# A nanobody against an arginine-rich surface of excinuclease ABC subunit C

An arginine-rich surface poses an awkward chemical problem. Its side chains are long, flexible and well hydrated, so a binder must repay the cost of ordering them and displacing their water. Here a nanobody faced such a site on bacterial excinuclease ABC subunit C, a DNA repair protein. Structures and changes in binding were all computed, and none was checked by experiment.

Target sequence: MITQMQEKQIRSGSIAGWWVYLLRLKDNSLYCGITNDPERRLKQHNQGTASRYTRTRLPAQMVFKAPCPDRPAALKLEKQIKGLKKIQKEIMVKSGRLPTFLSEAK

Starting nanobody: QVKLEESGGGLVQAGGSLRLSCAASGSIFGIDGIGWFRQAPGKEREFVADIDSDDGKPYYADSVKGRFTIYRDNYKNTVYLQMNSLKPEDTAVYYCNAIDEYLEVNYWGQGTQVTVSS

Predicted complex (target, then binder):
């Protein structure tokens, strides 16, 4: 029989899941990062304790996120997204989806 | 582990100057900058300035630009904050800080009190 704690974890999905995300910064630029907790990480960015780059460009808004199965997958996807042109990242933000060529390559 | 040790705080009259020091030691790989935050009574901790560990480029909060200068001693792993034209609103506990973005870890010093009297 599944306990209340186990049921909560099943219903909420993976607590330890990983995410790639984009932040919209004050200068209208996009910042790409990874985290296991998007809400905590956004708070850390806006407190100035997450990244020296974003700290000088606050406030930040999270405008895109996508789940990843683990940290190595998130790191790989982060590198790929950082290599995209800004217009490609803007399309991700508007559509809420990764480009098909990144999704299919996995 | 990174260890940060501050010094140089004290009491000064408005318009005066102080220099804070932060000595960094330990496993400094992954640290791309060292800087300062401050926390006044009843306020949240706020960014003041930092300096890039590689190229030495400084960054300042708008409230301190033109009055504060951050610089480092390349041979001592020490960062300095020269605070000129101090105002009563600069009164706070000043904390040295370093971020390891990869590990998502912040390192903090113990804090040093700066009090600016009118």
């Amino acid at each position: 029989m599944i306990t209340q704690m186990q049921e909560k974890q099943i219903r909420s999905g993976s607590i330890a899941g990983w995410w790639v995300y984009l932040l919209r910064l004050k200068d209208n630029s996009l910042y790409c990062g990874i985290t296991n907790d998007p809400e905590r990480r956004l708070k850390q960015h806006n407190q100035g304790t997450a990244s020296r780059y974003t700290r000088t460009r606050l406030p930040a808004q999270m405008v895109f996120k996508a789940p990843c199965p683990d940290r190595p997958a998130a790191l790989k996807l982060e590198k790929q997204i950082k290599g995209l042109k800004k217009i490609q990242k803007e399309i991700m933000v508007k559509s809420g989806r990764l480009p098909t060529f990144l999704s299919e390559a996995k | 582990q990174v260890k940060l040790e501050e010094s140089g705080g004290g009491l000064v009259q408005a318009g005066g100057s102080l220099r804070l020091s932060c000595a960094a030691s330990g496993s400094i790989f992954g640290i791309d900058g060292i800087g300062w935050f401050r926390q006044a009574p009843g306020k949240e901790r706020e960014f003041v300035a930092d300096i890039d560990s590689d190229d030495g480029k400084p960054y300042y909060a708008d409230s301190v630009k033109g009055r504060f200068t951050i610089y480092r001693d390349n041979y001592k792993n020490t960062v300095y904050l020269q605070m000129n034209s101090l105002k009563p609103e600069d009164t706070a506990v000043y904390y040295c800080n370093a971020i390891d973005e990869y590990l998502e870890v912040n390192y903090w010093g113990q804090g040093t009190q700066v009090t600016v009297s009118s």

Residues are numbered sequentially along each chain, without an antibody numbering scheme.

In the starting model, the binder's CDR2 acids Asp50 and Asp52 met target Arg52, and Asp50 also reached Arg55. Binder framework aromatics lay against target Thr49 and Arg55, while CDR3 touched the Thr49–Ser51 loop, Arg40, Arg41 and Arg71. Each design was built on the running best and compared with it.

## Around target Thr49 and Arg52

N106W ranked far lower than the start. Binder Asn106, in CDR3, had rested on target Thr49 and hydrogen-bonded to its backbone. With tryptophan, no reliable complex emerged, perhaps because the bulky ring could not reproduce the amide's fit.

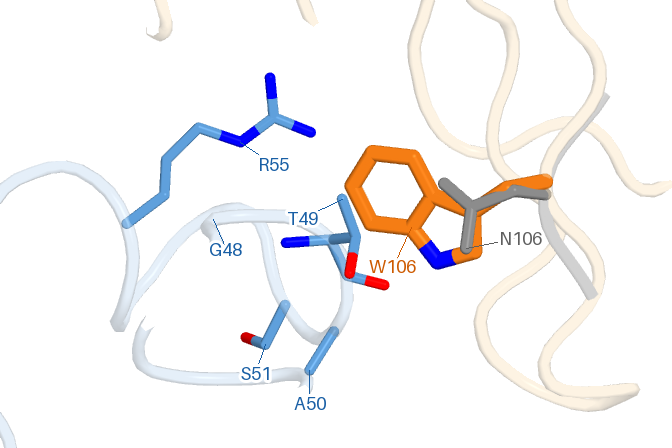
N106W near target Gly48–Ser51 and Arg55, with the old side chain gray, the new one orange and target residues blue. Each close-up shows one of several predicted models, with close polar atoms joined by dashes; a bond that most other predictions lack is treated as absent in the text.

N106K also underperformed badly in silico. Lysine can donate hydrogen bonds, but it is longer than asparagine and brings positive charge to a basic surface. The binding mode was again uncertain, suggesting that the Thr49 backbone suited a compact, neutral partner.

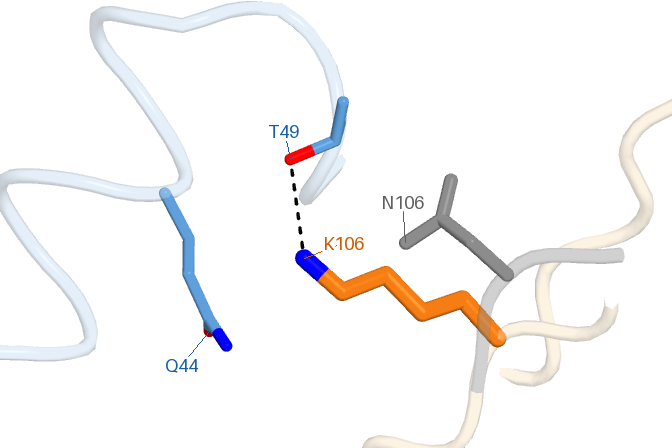
N106K beside target Gln44 and Thr49.

With D50W, predicted affinity fell sharply. Binder Asp50 had formed salt bridges with target Arg52 and Arg55. Tryptophan can stack on arginine but cannot balance its charge, and the nanobody found no dependable placement.

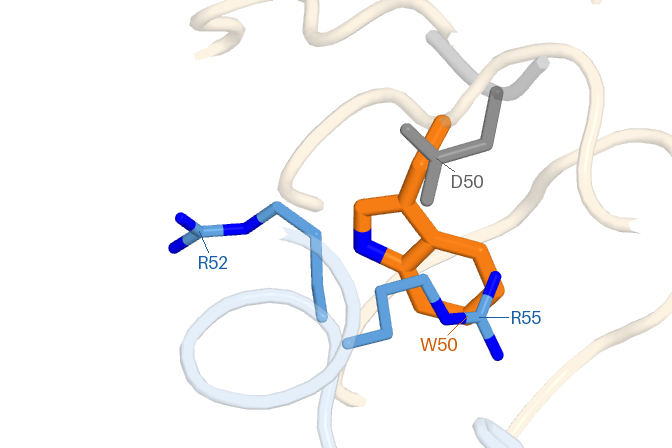
D50W beside target Arg52 and Arg55.

I99M ranked about level with the start. In CDR3, Ile99 had touched target Thr49 and Ala50, and the more flexible methionine extended this to Ser51 and Arg52. Binder Asp52 also settled against Arg52, but binder Asp32 lost its backbone hydrogen bond to that arginine. The changes may have cancelled, and the starting design was kept.

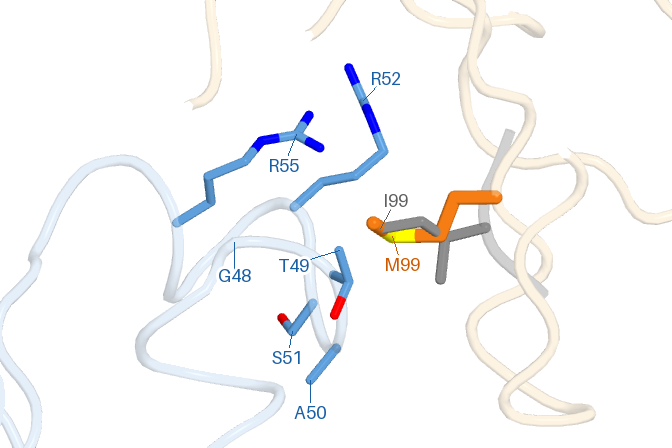
I99M alongside target Gly48–Arg52 and Arg55.

## The CDR3 tip and the Arg55–Thr56 face

Y102E/E104D outperformed the start in silico and became the running best. Binder Tyr102 had leaned on and hydrogen-bonded to target Arg71, whereas Glu102 held no lasting contact. At binder position 104, glutamate had paired with target Arg40 and Arg41, and the shorter aspartate kept only the Arg41 salt bridge.

Elsewhere, binder Asp62 gained a salt bridge with target Lys26, binder Asn97 hydrogen-bonded to target Arg55, and binder Asp50 touched target Thr56. Binder Phe37 and Glu101 lost contact with target Thr49 and Tyr31, respectively. Extra negative charge or a shift in seating may have helped, but this design could not separate the two swaps.

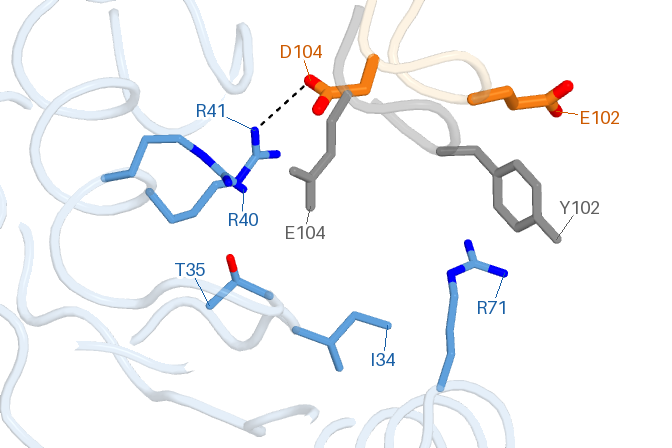
Y102E/E104D with target Ile34, Thr35, Arg40, Arg41 and Arg71.

D50N made the modelled interaction much weaker. Asparagine nearly matches aspartate in shape but lacks its charge, and no convincing complex remained. Together with the tryptophan result, this implied that the binder needed the carboxylate itself between target Arg52 and Arg55.

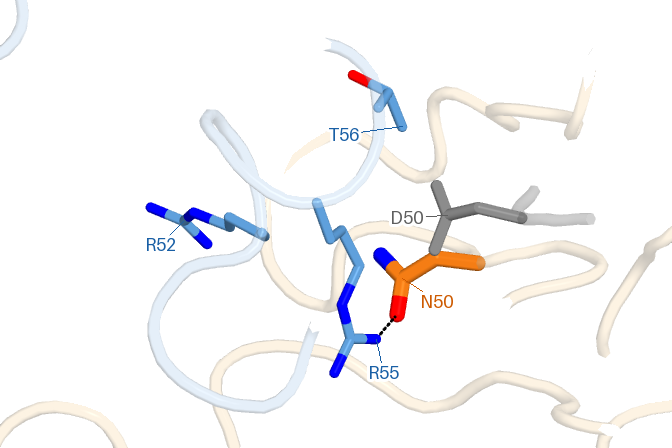
D50N near target Arg52, Arg55 and Thr56.

I34P left predicted affinity essentially unchanged. Both isoleucine and proline at this CDR1 position only grazed target Arg55. Binder Asp52 traded its salt bridge with target Arg52 for a hydrogen bond to Thr56, and binder Phe37 regained target Thr49. The binder also lost the Asp62 salt bridge to target Lys26 and the Glu101 hydrogen bond to the Arg52 backbone. The swap was not retained.

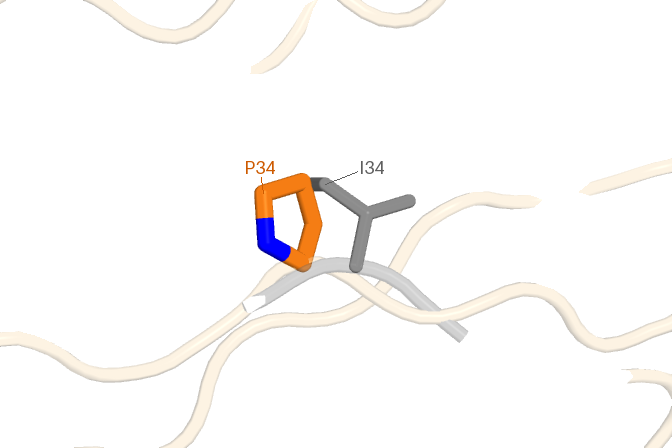
I34P in the binder, with no target residue near enough to draw.

Y59G was computed to be favorable and was carried forward. The CDR2 tyrosine had lain against target Thr56, which glycine hardly reached. Binder Phe47 now met Thr56 instead, while binder Phe37 recovered target Thr49 and binder Ile99 touched target Arg52. Binder Asp32 gave up its bonds to Arg52, and Asp50 left Thr56. Removing the ring plausibly let the framework aromatics sit more snugly.

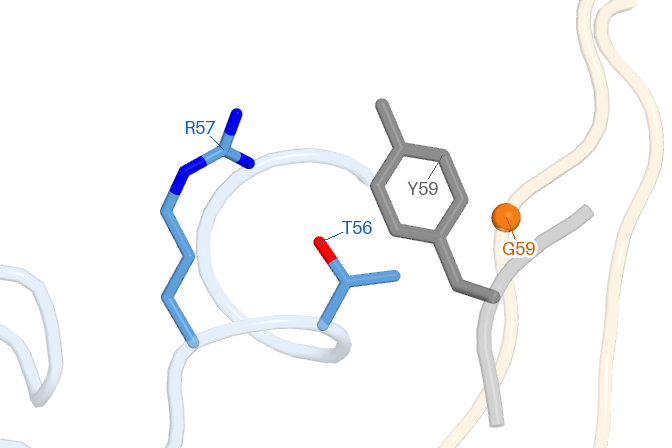
Y59G opposite target Thr56 and Arg57.

## CDR3 and the flanking loops

Predicted affinity rose with D100N, which joined the running best. Neither aspartate nor asparagine at this CDR3 position touched the target consistently, so the contacts did not explain the gain. An effect on loop conformation was one possibility.

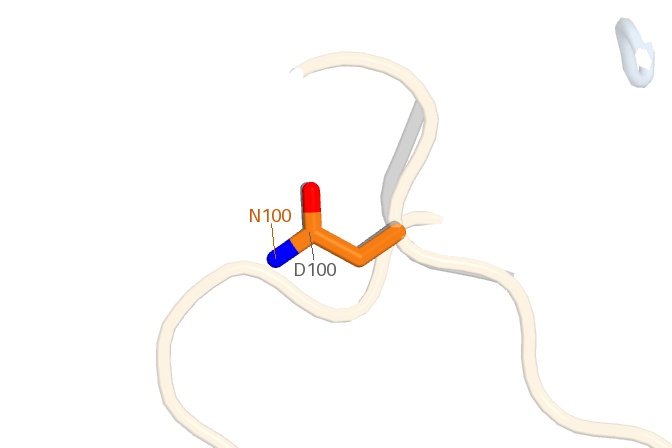
D100N in the binder, with no target residue within drawing range.

G59V ranked far below the running best. Valine restored direct packing on target Thr56, and binder Glu101 touched target Arg52, but binder Phe37 lost target Thr49. That framework contact had also been absent just before tyrosine was replaced. Both comparisons suggested that bulk at binder position 59 interfered with seating elsewhere.

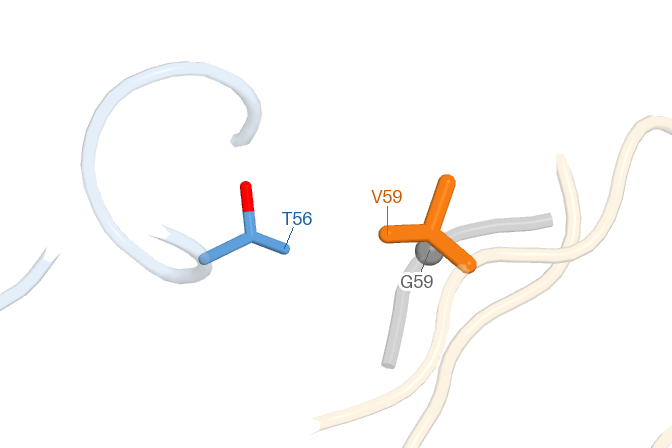
G59V against target Thr56.

D104E made no clear difference in silico, and aspartate stayed. The longer binder side chain kept the salt bridge with target Arg41 and added packing against it. Either acid seemed adequate, hinting that the earlier gain from the paired swaps owed more to Y102E, although that swap was never tested alone.

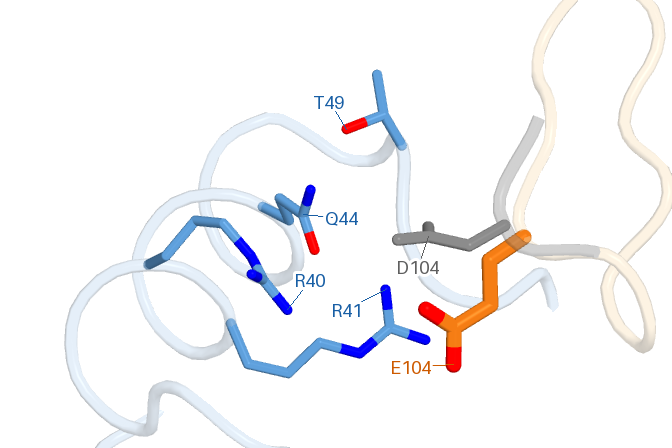
D104E near target Arg40, Arg41, Gln44 and Thr49.

E101F was computed to be strongly unfavorable. Binder Glu101 had rested on target Ser51 and hydrogen-bonded to the Arg52 backbone. Phenylalanine could supply neither that bond nor a negative charge, which may explain why the complex became poorly defined.

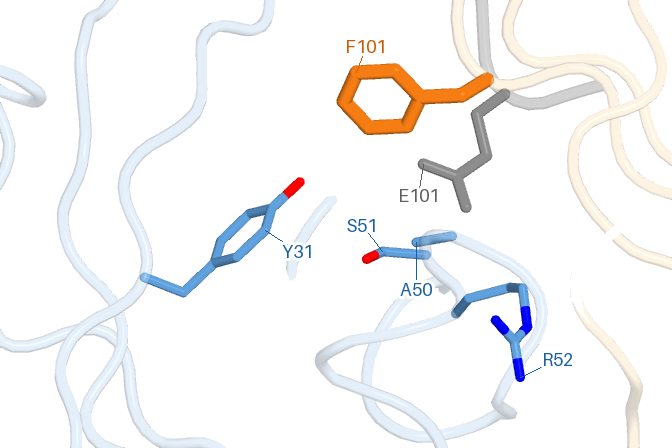
E101F with target Tyr31, Ala50, Ser51 and Arg52.

Under D32Q/N106M, the modelled interaction weakened greatly, and no trustworthy arrangement was found. Binder Asp32, in CDR1, had by then only brushed target Arg52, whereas binder Asn106 still held the Thr49 backbone. Methionine's side chain cannot donate that hydrogen bond, making it the likelier cause given the other swaps at 106, but neither change was isolated.

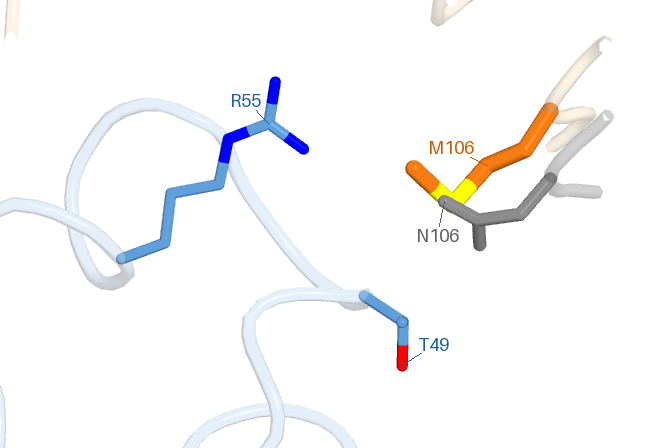
N106M near target Thr49 and Arg55.

## The rim of target Arg52

I51D/K57Y underperformed by a wide margin in silico. Both original CDR2 residues had been at the edge of target Arg52, and neither replacement made a stable contact. Binder Asp50 lost its salt bridge to Arg52 and packed on Arg55, while binder Asp52 lost its packing on Arg52. New backbone hydrogen bonds linking binder Asp32 and Asp52 to Arg52 apparently did not compensate. The effects of the two swaps could not be separated.

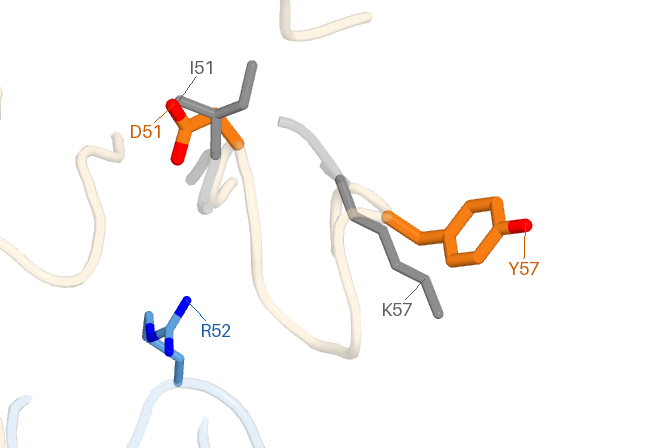
I51D/K57Y beside target Arg52.

I51W likewise lowered predicted affinity steeply. Tryptophan had no steady target partner, and although binder Asp32 engaged target Arg52, the Asp50 salt bridge and Asp52 packing at that arginine vanished again. Since a small acid and a large aromatic accompanied the same losses, binder Ile51 probably helped position the acids on either side of it.

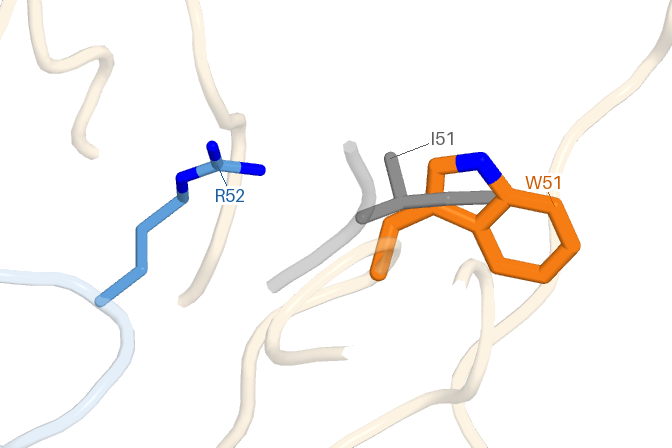
I51W beside target Arg52.

D32A/D104E ranked alongside the running best without replacing it. Binder Ala32, like aspartate, scarcely touched target Arg52. Binder Glu104 paired with target Arg40 as well as Arg41, while binder Ile99 slipped off Arg52. As D104E alone had been neutral, the acid at position 32 appeared dispensable in this background.

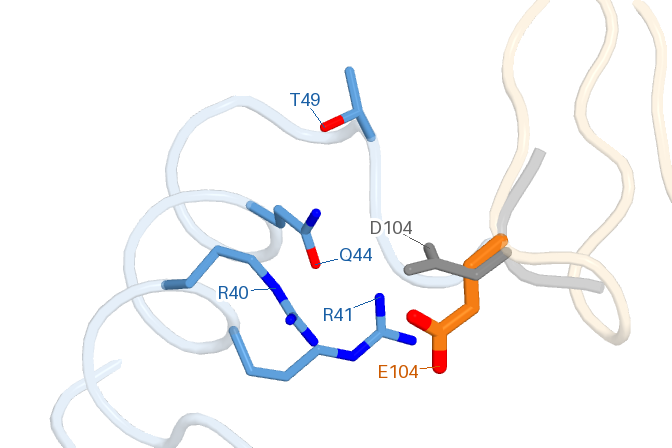
D104E with target Arg40, Arg41, Gln44 and Thr49.

## The interface as a whole

The overall best design carried Y59G/D100N/Y102E/E104D. It ranked far higher than the starting nanobody, and its interface was modelled with confidence.

Final sequence: QVKLEESGGGLVQAGGSLRLSCAASGSIFGIDGIGWFRQAPGKEREFVADIDSDDGKPGYADSVKGRFTIYRDNYKNTVYLQMNSLKPEDTAVYYCNAINEELDVNYWGQGTQVTVSS

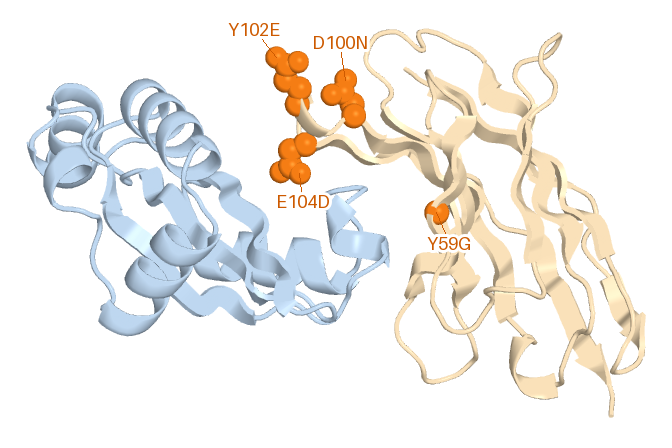
The final complex, with the target pale blue, the binder pale orange and side chains that differ from the start as orange spheres.

The predictions favored precisely placed acids facing the target's basic residues. Binder Asp50 bridged target Arg52 and Arg55, joined at Arg52 by binder Asp52 and apparently supported by Ile51. Either aspartate or glutamate at binder position 104 served target Arg41, and binder Asp62 reached target Lys26. Negative charge was not favored everywhere, since asparagine outranked aspartate at binder position 100.

The models also favored polar partners for the target's backbone, with binder Asn106 at Thr49 and binder Glu101 at Arg52, while binder Asn97 hydrogen-bonded to target Arg55. Packing came from binder Phe37, Phe47 and Trp108 across target Gly48, Thr49, Arg55 and Thr56, and from an aliphatic residue at binder position 99. Glycine was preferred at 59, where it seemed to leave room for that packing.

The predictions argued against neutralizing binder Asp50, replacing Ile51 or Asn106, placing an aromatic ring at 101, or filling the space at 59. Added contact counted for little in these models when it came at the expense of the central salt bridges, backbone hydrogen bonds or framework fit.